Q: The target is the bacterial CRISPR-associated endonuclease Cas2: MLLLISYDLSKPGRDYSTLHQAIQRVGTWWHCLESVWIVETNRQAIDVRDEIKKYIDANDKLVVLRVGGGWGTYNLDNDCNRWLETRM

The starting binder is this nanobody, numbered sequentially along its chain: QVQLVETGGGLVQPGGSLKLSCAASGSISSYHYVGWYRQAPGKQRELVATMYGRHASDSEDSVKGRFTISRDNAKNTVYLQMNSLKPEDTAVYYCNAQPGTPDSPDYWGQGTQVTVSS

Here is the predicted structure of the unmutated complex.
Amino acid sequence: MLLLISYDLSKPGRDYSTLHQAIQRVGTWWHCLESVWIVETNRQAIDVRDEIKKYIDANDKLVVLRVGGGWGTYNLDNDCNRWLETRM
Amino acid sequence: QVQLVETGGGLVQPGGSLKLSCAASGSISSYHYVGWYRQAPGKQRELVATMYGRHASDSEDSVKGRFTISRDNAKNTVYLQMNSLKPEDTAVYYCNAQPGTPDSPDYWGQGTQVTVSS
């Protein structure tokens, strides 16, 4: 199943490589917008939220949603569109 | 396919400045990371500066405080502002874009020569 991960980080410009690596460990990933990821996983949204929240601050915001079905993009690279086409 | 084209290299005296440009054929906001690398003769290619999101992330210690990465999303262009240049900064500078998924390898430009000498 596909999960969308979106966040607001209160301290922009910090090094968030540990957060990125944690998301990448969930499954194959799509990161074609600054604060939005899509991952393919057998894990539930709540379990993924609980893992990812370990790598953000108490003032940060996070949502994890199951997604699928129709899709559309504007001004994204072919790699980004191909990933969606093959998995949505 | 994304194409990356570097411009702005040249000959400069020590202490001088250059601004490199990397024009992309695709949207730079679609990349996981974009960055600048350099390769001096006889050396391995090394990371100079990386950008994630709208903010500069990190520069290598040897250029920290002297080089600044930035971007202009409307022009699909990434920049490297190089100040207080030293002879050891002499290298071919490459623009790099890491795709937003793991399915494809990185994109690289052909490079632009920067030469720092009297």
């Amino acid at each position: 199943m596909l999960l969308l991960i979106s966040y607001d980080l209160s301290k922009p410009g910090r090094d968030y490589s540990t957060l990125h690596q944690a998301i990448q460990r969930v499954g194959t990933w799509w990161h074609c917008l600054e604060s939005v990821w899509i991952v393919e996983t057998n894990r539930q949204a709540i379990d993924v939220r609980d893992e990812i929240k370990k790598y953000i601050d108490a003032n940060d915001k996070l949502v994890v949603l199951r997604v699928g079905g129709g899709w559309g993009t504007y001004n994204l690279d072919n790699d980004c569109n191909r990933w969606l086409e093959t998995r949505m | 396919q994304v194409q990356l084209v570097e411009t702005g290299g040249g000959l400069v005296q020590p202490g001088g400045s250059l601004k490199l440009s990397c024009a992309a054929s695709g949207s730079i906001s679609s990349y996981h990371y974009v960055g600048w690398y350099r390769q001096a003769p006889g050396k391995q290619r090394e990371l100079v500066a990386t950008m994630y999101g709208r903010h500069a992330s990190d520069s290598e210690d040897s250029v920290k405080g002297r080089f600044t990465i930035s971007r202009d999303n409307a022009k699909n262009t990434v920049y490297l502002q190089m100040n207080s240049l030293k002879p050891e900064d002499t290298a071919v500078y490459y623009c790099n874009a890491q795709p937003g998924t793991p399915d494809s390898p990185d994109y690289w430009g052909q490079g632009t020569q920067v030469t720092v000498s009297s």

A: All structures and binding effects here are model predictions and should not be taken as experimental findings.

Q: True or false: S57I, G100R and P102S together strengthen the binder's predicted binding.

A: True, and this variant becomes the baseline. In CDR3, S102 can donate a backbone hydrogen bond, which proline cannot, and it now bonds to the target's strand at W29. R100 keeps glycine's backbone bond to target H31 and adds packing against C32. In CDR2, I57 reaches target D15. Better strand pairing plausibly helps, though the three contributions cannot be separated.

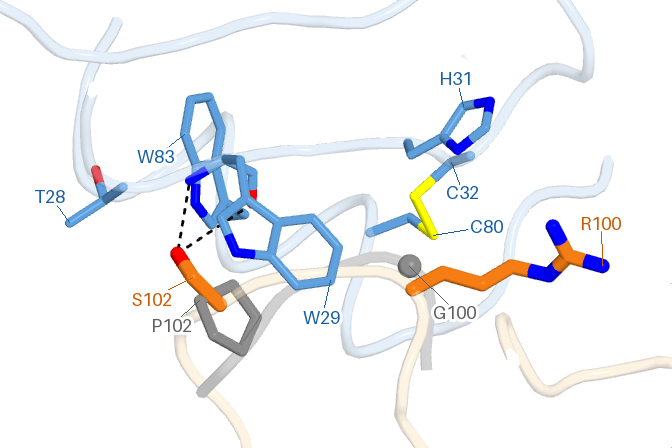
G100R and P102S near target T28, W29, H31 and C32, with old side chains gray, new ones orange and target residues blue. The close-ups each come from a single predicted structure, whose polar contacts are dashed; a bond that most other predictions lack is treated as absent in the text.

Q: Classify the effect of H32L, Q98G and R100G on predicted binding: increased, decreased or unchanged.

A: About unchanged, so the baseline stays. The binder repositions, and L32 in CDR1 lies against target H31, L33 and E34, leaving the tryptophans that histidine touched. G98 loses target W29, and G100 loses C32 but keeps its backbone bond. New hydrogen bonds from binder Y31 and Y52 may compensate.

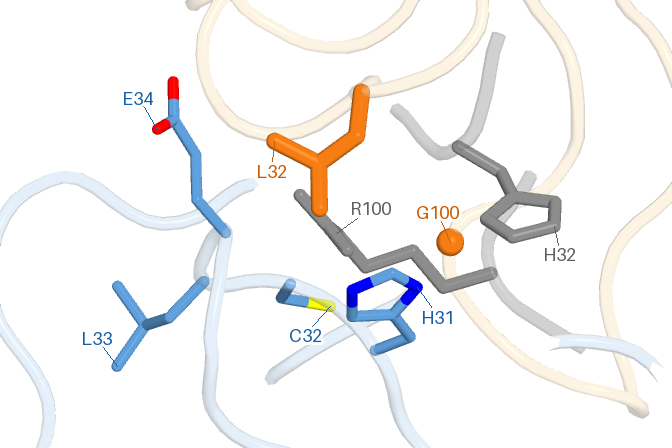
H32L and R100G near target H31, C32, L33 and E34, with the old binder laid onto the new pose.

Q: How would binding shift if the binder took on R100Y, S102N and D103E?

A: It is predicted to weaken. Locally things look good: Y100 extends to target D77 and C80, N102 adds a hydrogen bond to W83, and E103 keeps the salt bridge to R87. But the binder moves, and CDR1 loses its hydrogen bonds to target H31 and H20 and its contact with W37, which may outweigh those gains.

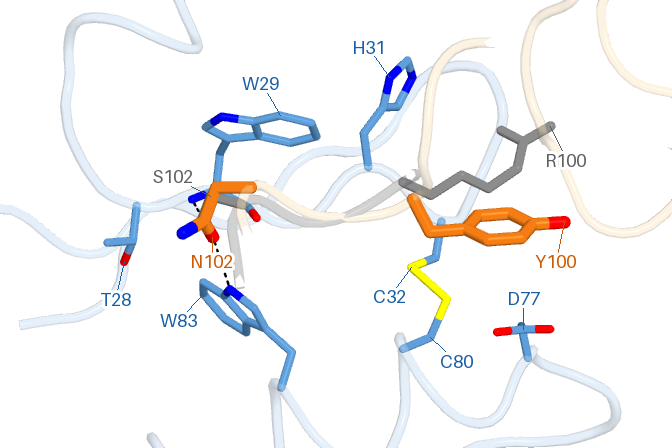
R100Y and S102N among target W29, H31, D77, C80 and W83.

Q: Would I regret ordering H32M, D58Y and S104L, binding-wise?

A: No, predicted binding improves, and this is the new baseline. M32 gives up histidine's hydrogen bond to target H31 but still rests against W29, H31 and W37, an aromatic patch that should suit a flexible, nonpolar side chain. L104 trades a hydrogen bond to target D79 for packing against it. Y58 makes no lasting contact, while binder Y52 gains a bond to the backbone of target E34.

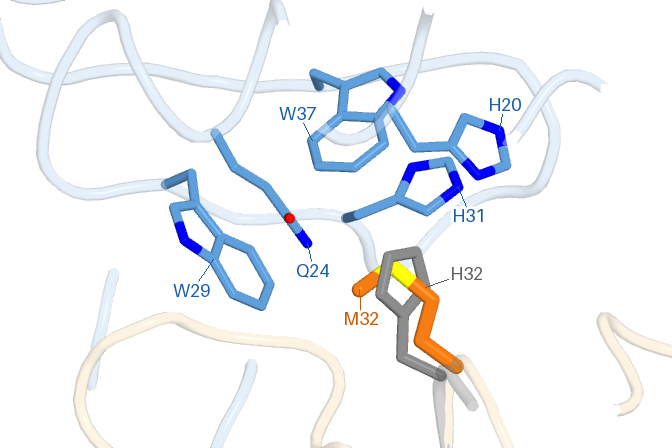
H32M beside target W29, H31 and W37.

Q: If G53L and H55S were the only differences from the baseline, would binding remain the same?

A: No, it is expected to increase, and both are carried forward. Glycine offered no side chain at this CDR2 position, whereas L53 lies against target E34. S55 only grazes the target's P12–R14 loop, where histidine pressed on G13. Binder R100 also gains another bond to the backbone of target H31. The added packing, the smaller residue by the loop, or both could be responsible.

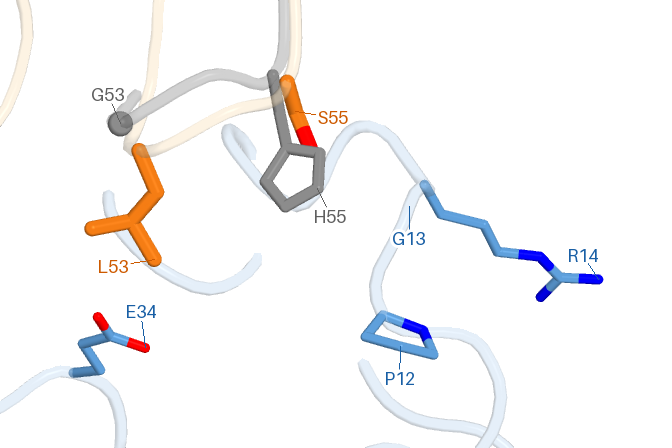
H55S and G53L with target P12, G13, R14 and E34.

Q: Suppose I introduce L53V and R100K. What happens to binding?

A: Predicted binding falls sharply. The shorter V53 no longer reaches target E34. K100 forms a salt bridge with target D77 but lacks arginine's extra bond to H31. The binder also shifts, taking its S30 out of its bond with D77 and its M32 off target W29 and W37. One salt bridge apparently cannot repay those losses.

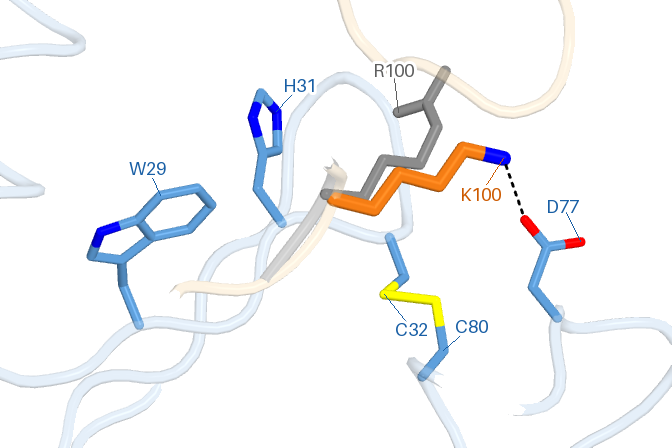
R100K near target H31, C32, D77 and C80.

Q: True or false: S30Y, S55K and I57Q strengthen binding.

A: False; modelled binding gets much weaker. In CDR1, Y30 leans on target D77 where serine made a hydrogen bond. K55 bonds to the backbone of target P12, but the polar Q57 hardly meets D15, which isoleucine packed against. Either lost interaction could matter.

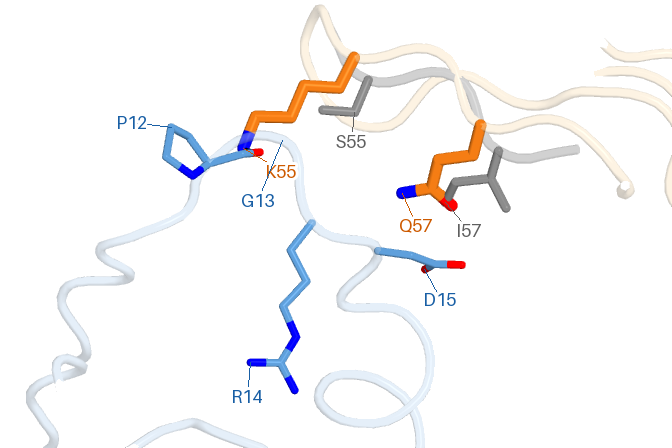
S55K and I57Q along the target loop from P12 to D15.

Q: Are S30Y, T101F and S102Y predicted to increase binding, decrease it or leave it unchanged?

A: They decrease it greatly, and the model cannot place the binder reliably. In the baseline, S30 bonds to target D77, T101 sits against W30 and W83, and S102 pairs with W29. Aromatic rings may be too bulky for these places, but there are no dependable new contacts to confirm that.

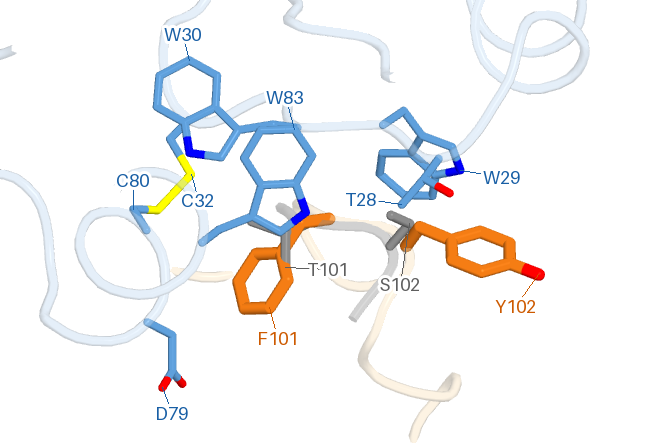
T101F and S102Y with target T28, W29, W30 and W83.

Q: How would binding shift with R100M and S102P?

A: It would likely weaken a great deal. M100 retains the main-chain pairing with target H31 but loses arginine's additional bond. P102 still touches target T28 and W29, yet both hydrogen bonds to W29 disappear, as fits a residue with neither a backbone NH nor a hydroxyl. Binder D103 also comes off target W83.

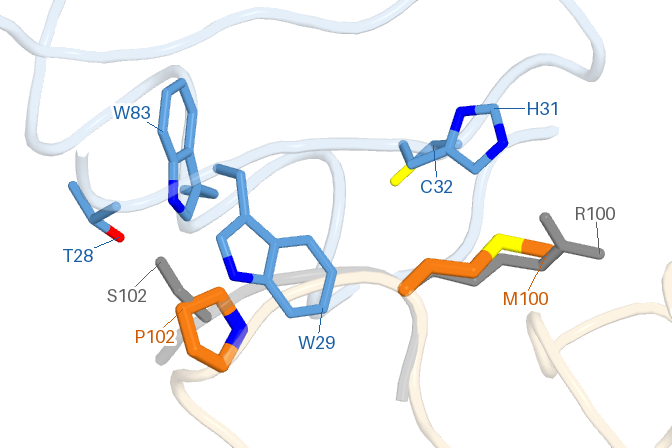
R100M and S102P beside target T28, W29, H31 and C32.

Q: Are Y52L, I57L and S102T substitutions I'd regret ordering?

A: Probably; predicted binding is far worse, with no trustworthy pose. Leucine cannot make the side-chain hydrogen bonds available to Y52, which links to target H31 and E34. L57 reshapes the side chain that met target D15, and T102 keeps a hydroxyl but adds a branch beside W29. Which change matters most is unresolved.

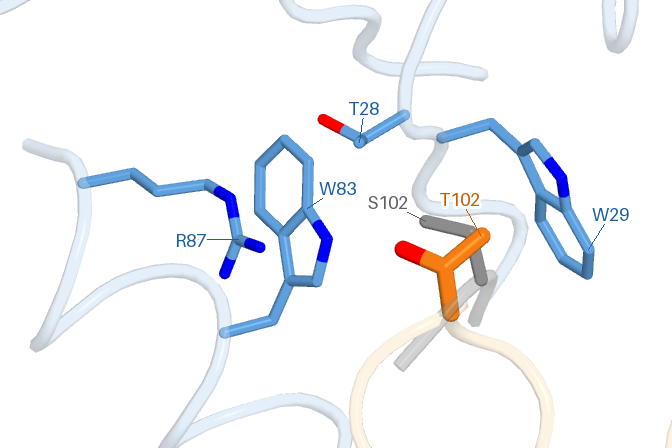
S102T near target T28, W29 and W83.

Q: If M32S and S102P were the only differences, would binding remain the same?

A: No, it is predicted to drop steeply, and the binder's placement becomes uncertain. Serine is probably too small to cover target W29, H31 and W37 as methionine did, and proline again removes the donors that bonded to W29. Both substitutions thus take away contacts around the same tryptophan.

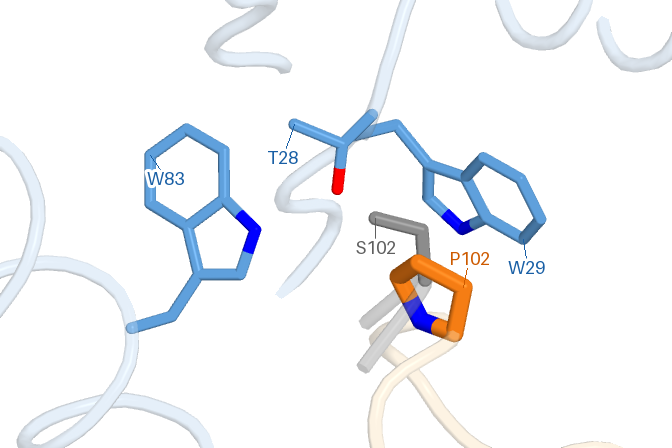
S102P with target T28, W29 and W83.

Q: What happens to binding if I introduce Y58N, S102G and L104G?

A: Computed binding decreases. G102 preserves the backbone pairing with target W29 and bonds to T28, but loses serine's packing and side-chain bond. G104 leaves target D79, and N58, like tyrosine, has no persistent partner. Binder D103 loses target W83, and Y52 its bond to E34. New hydrogen bonds elsewhere do not seem to cover the cost.

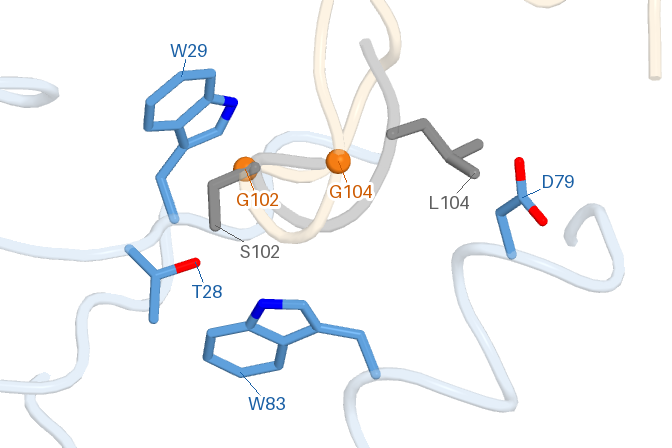
S102G and L104G near target T28, W29, D79 and W83.

Q: True or false: I57A, S102V and L104F strengthen binding.

A: False; the prediction is much weaker binding. A57 falls short of target D15, although binder Y58 now reaches it. V102 keeps the backbone pairing with target W29 but has no hydroxyl for the second bond. F104 packs against target D79 as leucine did, while binder D103 loses W83 and R100 swaps its extra bond from H31 to C32.

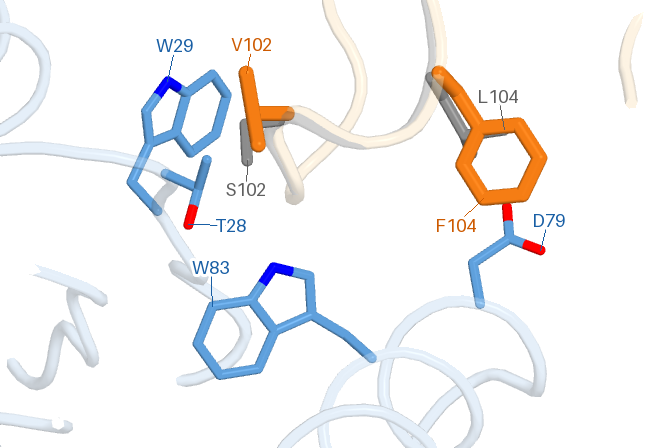
S102V and L104F beside target T28, W29, D79 and W83.

Q: Classify the effect of Y33N, S102L and D103E on binding.

A: Strongly decreased in the prediction, which settles on no convincing arrangement. Asparagine may be too short to replace Y33's hydrogen bond from CDR1 to target H20. L102 removes the hydroxyl beside target W29, and E103 lengthens the acid facing R87. Glutamate kept that salt bridge earlier, so I would suspect the other two first.

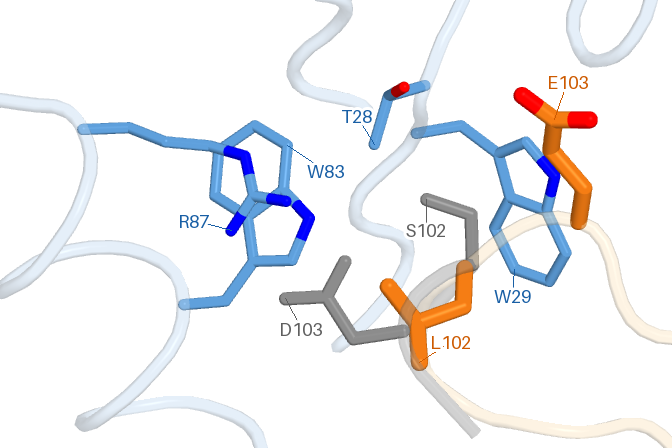
S102L and D103E with target T28, W29, W83 and R87.

Q: How would binding shift if the binder took on Y52W and L104A?

A: It would likely become far weaker. W52 lies against target H20, H31 and E34, but tyrosine's hydrogen bonds to H31 and the E34 backbone are gone. A104 merely brushes target D79. A larger ring may be a poor exchange for a well-placed hydroxyl, though the lost leucine packing could also contribute.

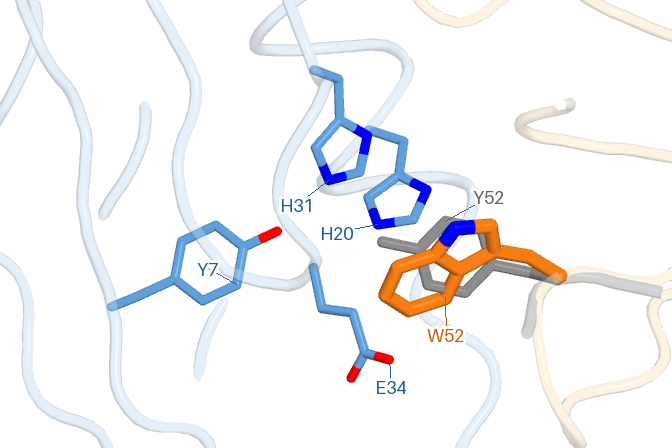
Y52W among target Y7, H20, H31 and E34.

Q: Would I regret ordering S55L and S102W?

A: Probably; predicted binding is much worse, and no pose can be relied on. Both replace a small serine with a large, mostly nonpolar side chain, one beside the target's P12–R14 loop and one against T28 and W29. Crowding is a reasonable guess, but the contacts cannot settle it.

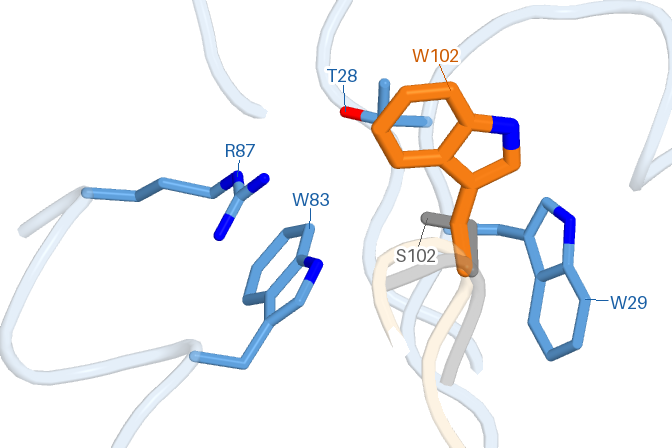
S102W near target T28, W29, W83 and R87.

Q: With only T101L, S102M and L104W changed, would binding remain the same?

A: No, it is expected to decrease sharply. L101 adds target C32 and D79 to the tryptophans that threonine touched, and W104 both packs on D79 and bonds to it. However, M102 loses serine's side-chain bond to target W29, and binder D103 again leaves W83. The extra contacts do not amount to a better predicted fit.

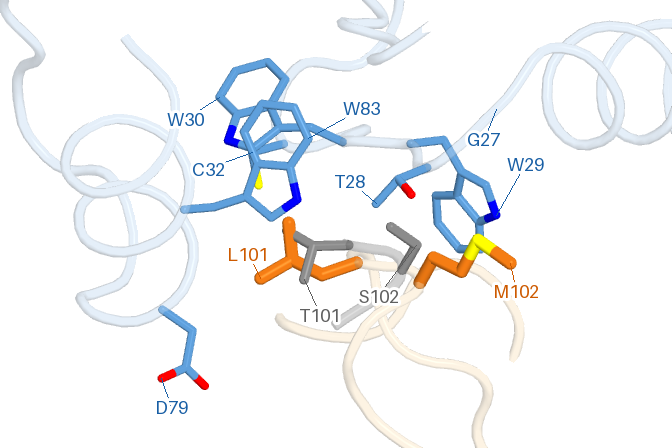
T101L and S102M with target T28, W29, W30, C32, D79 and W83.

Q: Which design comes out best overall?

A: The baseline established by G53L and H55S, which also carries H32M, S57I, D58Y, G100R, P102S and S104L. It is predicted to bind far better than the starting nanobody, with a confidently modelled interface.

Its sequence is: QVQLVETGGGLVQPGGSLKLSCAASGSISSYMYVGWYRQAPGKQRELVATMYLRSAIYSEDSVKGRFTISRDNAKNTVYLQMNSLKPEDTAVYYCNAQPRTSDLPDYWGQGTQVTVSS

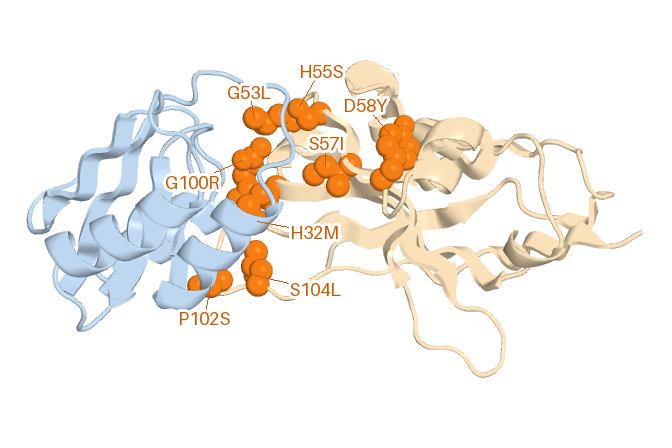
The whole final complex, with the target pale blue, the binder pale orange and side chains that differ from the start as orange spheres.

Q: What does this target want from a binder?

A: The predictions favor a CDR3 that pairs with the target's backbone at W29 and H31. Serine at binder position 102 suits this, being small and able to bond through both backbone and hydroxyl. Every variant replacing it fared worse, though always with other substitutions alongside. Around it, the favored set is R100 at target H31 and C32, a compact T101 against W30 and W83, an acidic D103 facing R87, and L104 on D79. Glycine at 100 was tolerated in one combination.

In CDR1, they favor nonpolar M32 on the target's W29, H31 and W37, with S30 and Y33 bonding to target D77 and H20. In CDR2, they favor Y52 bonding to target H31 and E34, L53 and R54 meeting E34 through packing and charge, a small residue at 55, and I57 against D15.

They argue against proline or bulk at 102, enlarging 101, replacing Y52, and shrinking 32, 53, 57 or 104. They also discourage adding local contacts at the expense of CDR1's hold on the target.